# Designing a nanobody against a BrnT family toxin

Target, a BrnT family toxin: MKVETTLYGIRFEWDSEKAATNLRKHGVSFEIAREAFFDPFVRVVEASGENEARDALIGMTREGRLLFVVHIEHTDEIFRLISARPATVAERRLYEDG

Starting nanobody, numbered sequentially along the chain: DVQLVESGGGLVQPGGSLRLSCAASGDTSNLLSLGWYRQAPGKQRELVATISIIGMIKYADSVKGRFTISRDNAKNTVYLQMNSLRPEDTAVYYCNAKFFVRGLSPVDYWGQGTLVTVSS

Predicted starting complex, target first:
Amino acid sequence: MKVETTLYGIRFEWDSEKAATNLRKHGVSFEIAREAFFDPFVRVVEASGENEARDALIGMTREGRLLFVVHIEHTDEIFRLISARPATVAERRLYEDG
Amino acid sequence: DVQLVESGGGLVQPGGSLRLSCAASGDTSNLLSLGWYRQAPGKQRELVATISIIGMIKYADSVKGRFTISRDNAKNTVYLQMNSLRPEDTAVYYCNAKFFVRGLSPVDYWGQGTLVTVSS
């Protein structure tokens, strides 16, 4: 089932079953993952897999969690969330060196 | 377009205080953060403090405990209270605004800068 939501005027969508799986696997809700998009110091990086137009970002949530968030950017100003997890040590260094 | 207007710079003795202000005007609908950077002669511009719409406040280590950033949302104004000033705080201080832009990293807007000189 598709979930559609808005945070700070930006639209997000995701599959509810993928969100539940992501929460169980990584301990990160997609509701919280949206916050990383609004980190002024967010790092936009290219996600793996050139077969699909996916992007990734490394960004901080309101509570101070640094996340790696895979998403697809639609031309309709909607972000589709695919996965979200805590950043690795290497990803944190990339964010902090940046 | 967004305009940033700084004020409050000047000459002050070591141990003194100054308060910087920056008013943001124009289209602020996608604003992510307001903050302050500084640039001393011969050095690169460096972050001093930021305050974001998600409630994050960040300070450079060199100013923690001495400087305080605050924001008046009703006026779209950010303040930097600078206490216990030192000669090494001498720099041009720039107001910074970062904006959300779809498909890109946040975009920076800069004020023209206000000079702070700390000298006896």

Every structure and binding outcome below is computed rather than measured.

## Round 1

The predicted effect of L to W at position 32 and S to N at position 33, both in CDR1, is a large reduction in binding. The original residues rest against target F38 and P40. The variant cannot be placed reliably, so contacts cannot explain the loss. The starting design remains the current lead.

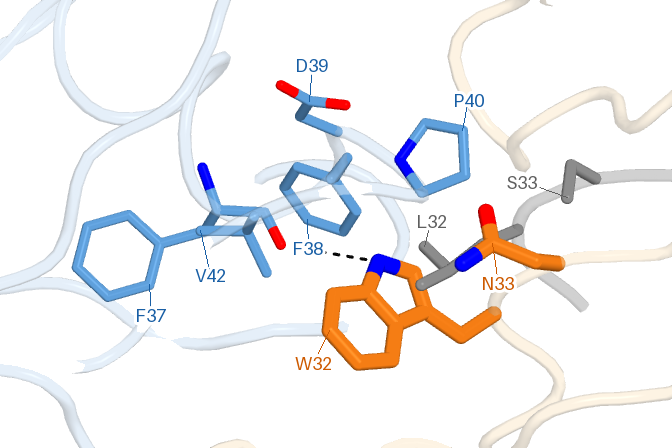
L32W and S33N near target F38 and P40, with old side chains gray, new ones orange and target residues blue. Throughout, dashed lines are the polar contacts of just the one model drawn; a bond that most other predictions lack is treated as absent in the text.

## Round 2

With R to N at position 102 and G to Y at position 103 in CDR3, binding is expected to decrease. R102 pairs with target E73 and touches E77, whereas N102 holds no lasting contact. Y103 adds packing against target E73 and F79, apparently too little to compensate. Neither mutation is kept.

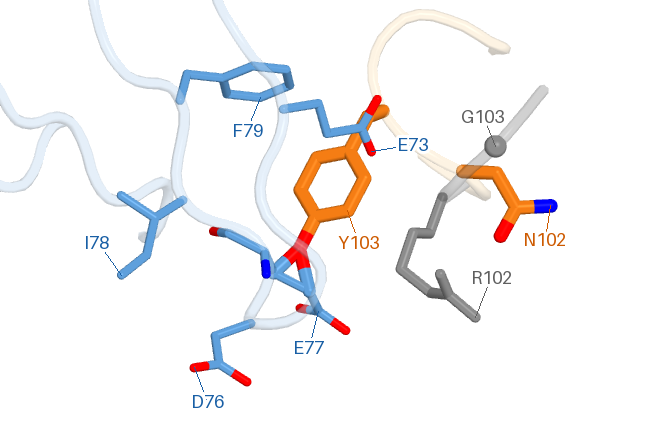
R102N and G103Y near target E73, E77 and F79, with the old binder overlaid on the new pose.

## Round 3

After F to R at position 100 in CDR3, the modelled interface is plausibly more stable. F100 lies against target I10 and F79. Arginine keeps the F79 contact and adds salt bridges to target E73 and E77, suggesting that a long, positively tipped side chain suits this partly hydrophobic, partly acidic site. This variant becomes the current lead.

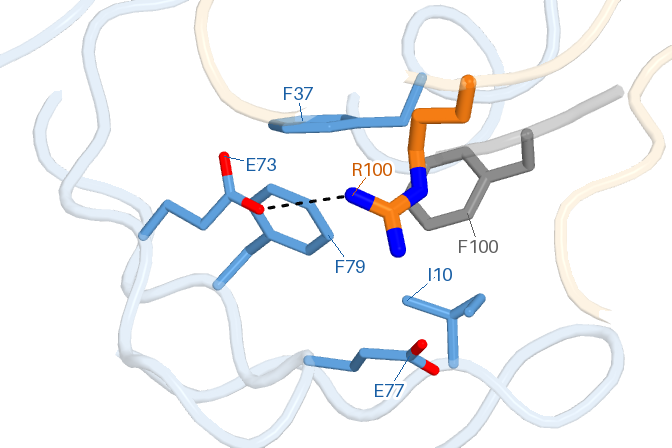
F100R with target I10, E73, E77 and F79.

## Round 4

Together, T to N at position 50 (CDR2), R to L at position 100 and P to L at position 106 (CDR3) are expected to lower affinity. N50 adds target P40 to its F41 contact, while L106 keeps P40 but loses V42. L100 forfeits both salt bridges and only grazes target I10, a likely cost, though not an isolated one. The current lead stands.

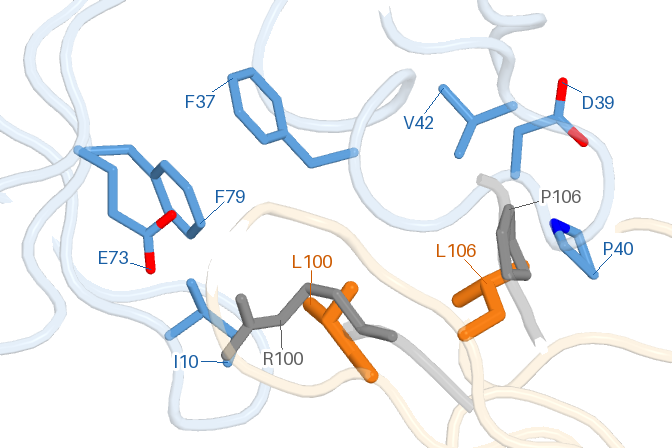
R100L and P106L near target I10, P40, V42 and E73.

## Round 5

For N to R at position 30 (CDR1) with K to R at position 58 (CDR2), we'd expect stronger binding than the current lead's. Both original residues only skim the target. R30 forms a salt bridge with target D76, while R58 pairs with D39, packs against F41 and hydrogen-bonds to Y95. Either arginine could supply the gain, and both are carried forward.

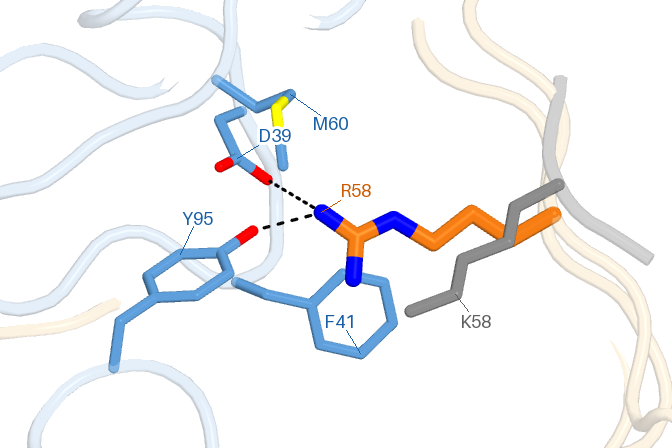
K58R with target D39, F41 and Y95.

## Round 6

S to N at position 52 in CDR2 yields a predicted looser binder. Asparagine keeps serine's contact with target P40 and adds a hydrogen bond to the F38 backbone, while binder M56 loses target D39. These contacts do not clearly explain the decline, and the current lead is unchanged.

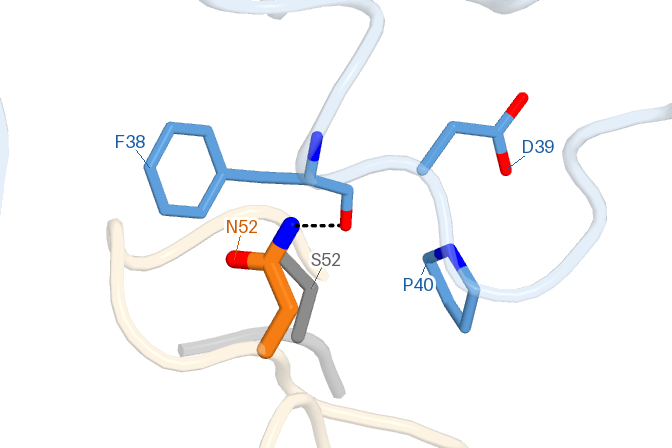
S52N with target F38, D39 and P40.

## Round 7

The computed effect of R to G at position 100 and G to A at position 103 is a large reduction in binding. Glycine abandons arginine's packing on target F79, and neighbouring R102 loses its hold on target E73. Position 103 brushes target V44 and E73 either way, so the missing arginine is the likelier cause. Both mutations are discarded.

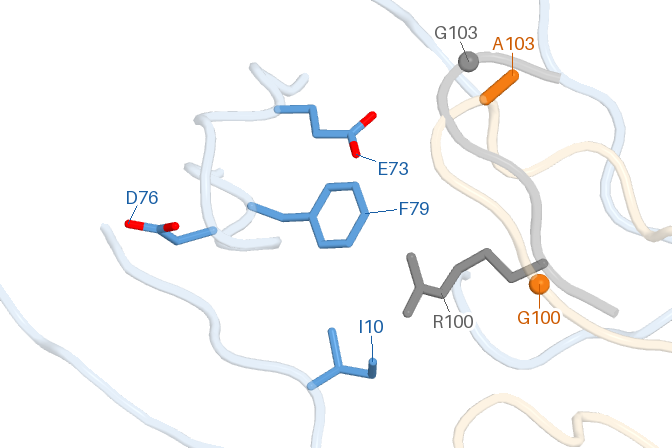
R100G and G103A near target I10, E73 and F79.

## Round 8

With I to V at position 53 (CDR2) and R to D at position 102, binding is expected to decrease. V53 retains target F38 and adds Y8. D102 loses arginine's hydrogen bond to the target E73 backbone and brings a negative charge beside that glutamate, where repulsion is plausible. The current lead stays.

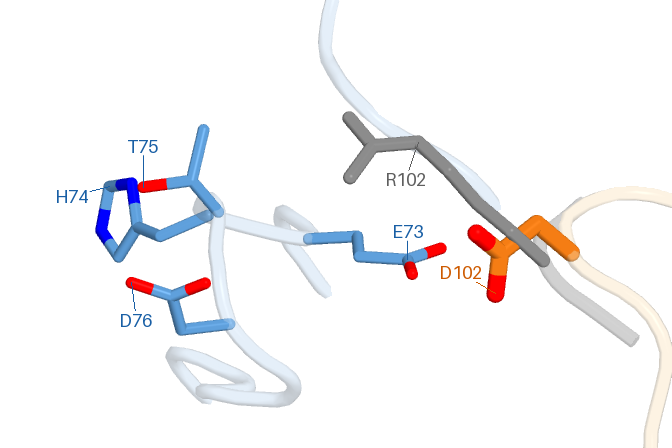
R102D beside target E73 and D76.

## Round 9

After S to N at position 52 and P to L at position 106, the modelled interface is plausibly more stable. N52 trades packing on target P40 for a hydrogen bond to the F38 backbone, and position 106 moves from target V42 to P40. Binder L104 now settles against target F37, V44 and L57, although R102 lets go of E73.

Since N52 alone fares worse on the same design, L106 makes the difference here, perhaps by letting CDR3 repack. The double mutant becomes the current lead.

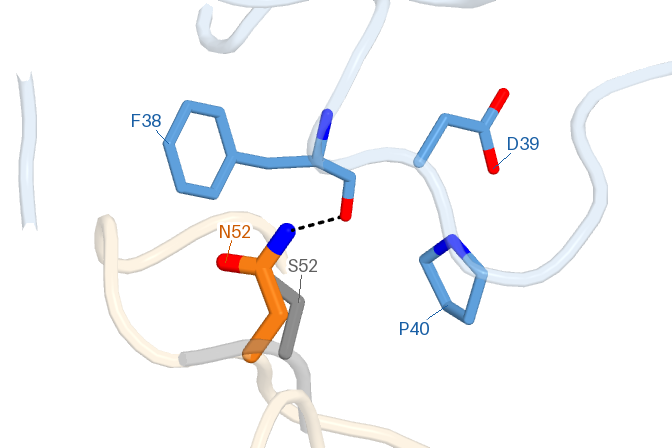
S52N beside target F38, D39 and P40.

## Round 10

I to V at position 53 with V to G at position 101 (CDR3) is expected to lower affinity. V53 keeps target Y8 and F38 and gains a backbone hydrogen bond to Y8. Position 101 drifts from a faint contact with target E77 to one with D76, and binder L32 loses target P40. Glycine may loosen the loop, but the contacts leave the cause unclear. Neither mutation is kept.

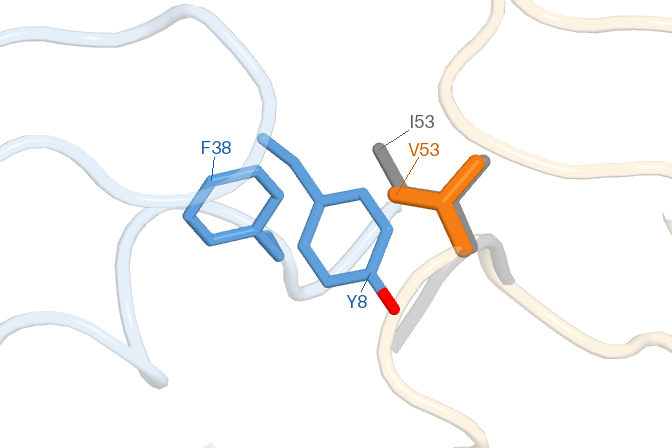
I53V with target Y8 and F38.

## Round 11

For R to G at position 100 with L to I at position 106, we'd expect much weaker binding. Glycine gives up packing on target I10 and the salt bridge to E77. Isoleucine, branched closer to the backbone than leucine, scarcely reaches target P40. Both losses probably contribute, and the current lead holds.

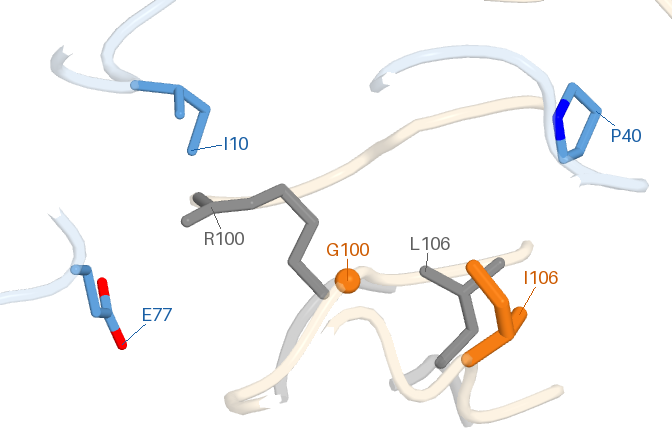
R100G and L106I with target I10, P40 and E77.

## Round 12

R to S at position 30 with L to K at position 106 yields a far looser binder in the prediction. In the current lead R30 pairs with target E77, a link serine cannot replace. K106 still lies against target P40, but brings charge to a nonpolar contact. Either could be costly, and both are dropped.

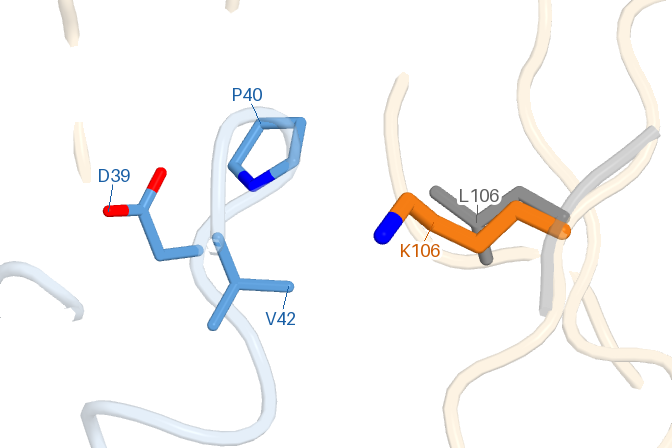
L106K near target D39, P40 and V42.

## Round 13

The predicted effect of I to V at position 54 (CDR2) and G to S at position 103 is a large reduction in binding. The shorter V54 keeps target Y8 and F38 but loses E35 and a backbone hydrogen bond to R62. Position 103 hydrogen-bonds to target E73 before and after, so thinner contact at 54 is a plausible but unproven cause. The current lead remains.

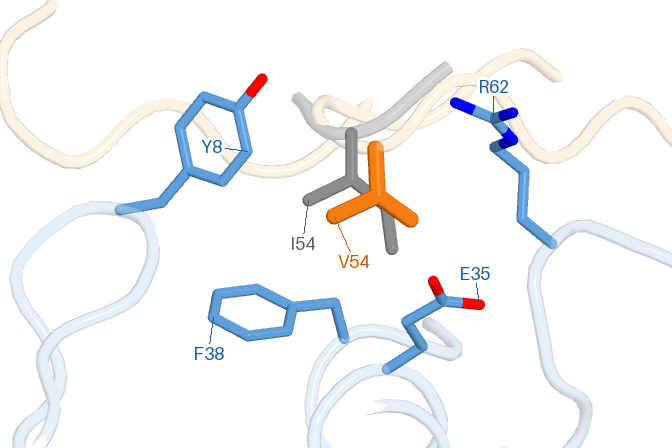
I54V with target Y8, E35, F38 and R62.

## Round 14

With I to V at position 53, M to G at position 56 and I to E at position 57, all in CDR2, binding is expected to increase. V53 again adds a backbone hydrogen bond to target Y8. G56 surrenders methionine's packing on target D39, M60 and T61, and both it and the previously uninvolved E57 graze target R62. Binder I54 gains target L7 but loses its bond to R62.

The loop may sit better as a whole, though no single mutation can be credited. All three enter the current lead.

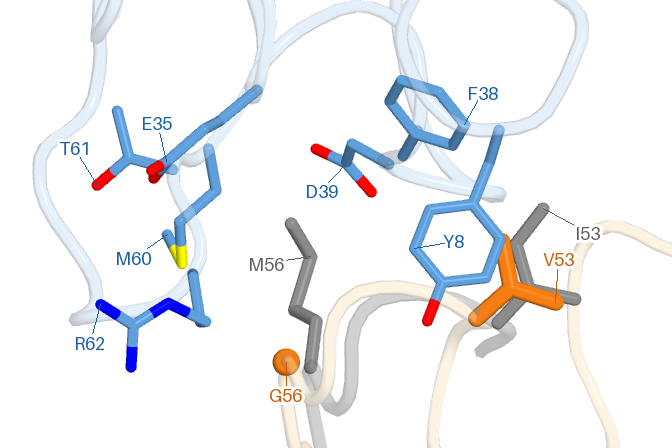
I53V and M56G near target Y8, F38, M60 and R62.

## Round 15

After R to W at position 100 and L to P at position 104 (CDR3), the modelled interface is plausibly much less stable. W100 loses the salt bridge to target E77 and takes over L104's patch of target F37, V44, L57 and F79. P104 keeps F79 but shifts toward target D55 and E73. Binder L32 and T50 also lose contacts, suggesting that the extra packing disturbs the overall fit. The current lead is retained.

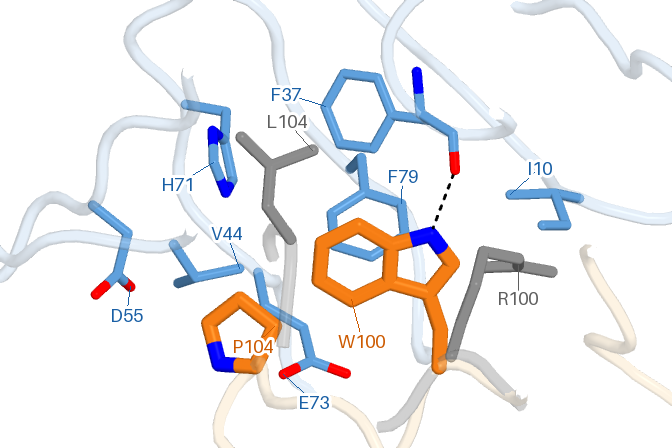
R100W and L104P near target F37, V44, E73 and F79, with the old binder overlaid on the new pose.

## Round 16

N to I at position 52, R to Y at position 102 and L to S at position 104 are together expected to lower affinity sharply. I52 swaps the hydrogen bond to target F38 for packing on F38 and P40. Y102 only skims the target's acidic residues, where R102 has no stable contact. S104 hydrogen-bonds to target E73 but vacates the hydrophobic patch, and R100 loses target E77. These last two losses probably matter most. None of the mutations is kept.

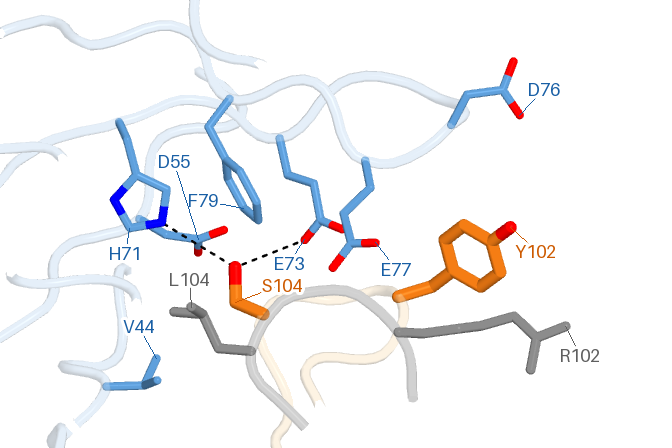
R102Y and L104S near target V44, E73, E77 and F79.

## The final design

The best design comes from round 14 and is predicted to bind far better than the start, with a confidently modelled interface. It carries R30, N52, V53, G56, E57, R58, R100 and L106.

Final sequence: DVQLVESGGGLVQPGGSLRLSCAASGDTSRLLSLGWYRQAPGKQRELVATINVIGGERYADSVKGRFTISRDNAKNTVYLQMNSLRPEDTAVYYCNAKFRVRGLSLVDYWGQGTLVTVSS

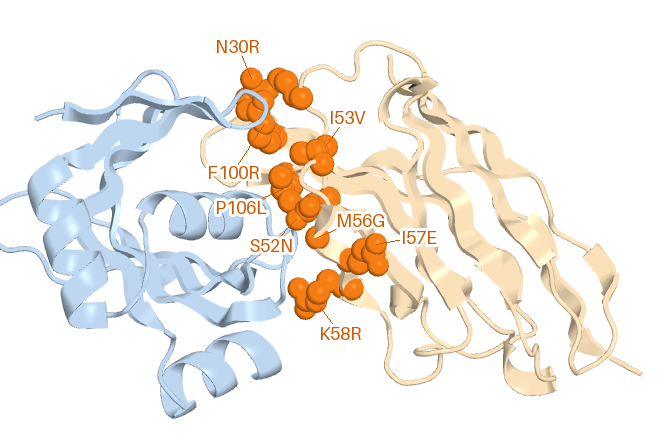
The final complex, with the target pale blue, the binder pale orange and side chains that differ from the start as orange spheres.

## What this target wants

The predictions favor arginines facing the target's acidic residues: binder R100 and R30 at E77, and R58 at D39, F41 and Y95. Of these, only R100 is tested alone.

They also favor aliphatic packing, with binder L104 on target F37, V44, L57 and F79, and V53 and I54 against Y8 and F38. Binder L32 and L106 cover target P40, while L47 and T50 meet F41. N52 bonds to the target F38 backbone, but appears in an improved design only alongside L106.

Variants that replace R100 or L104, enlarge positions 32 and 33, shorten I54 or place an acid at 102 all fare worse in the predictions. Each carries other mutations too, so these are cautions about combinations rather than verdicts on single residues.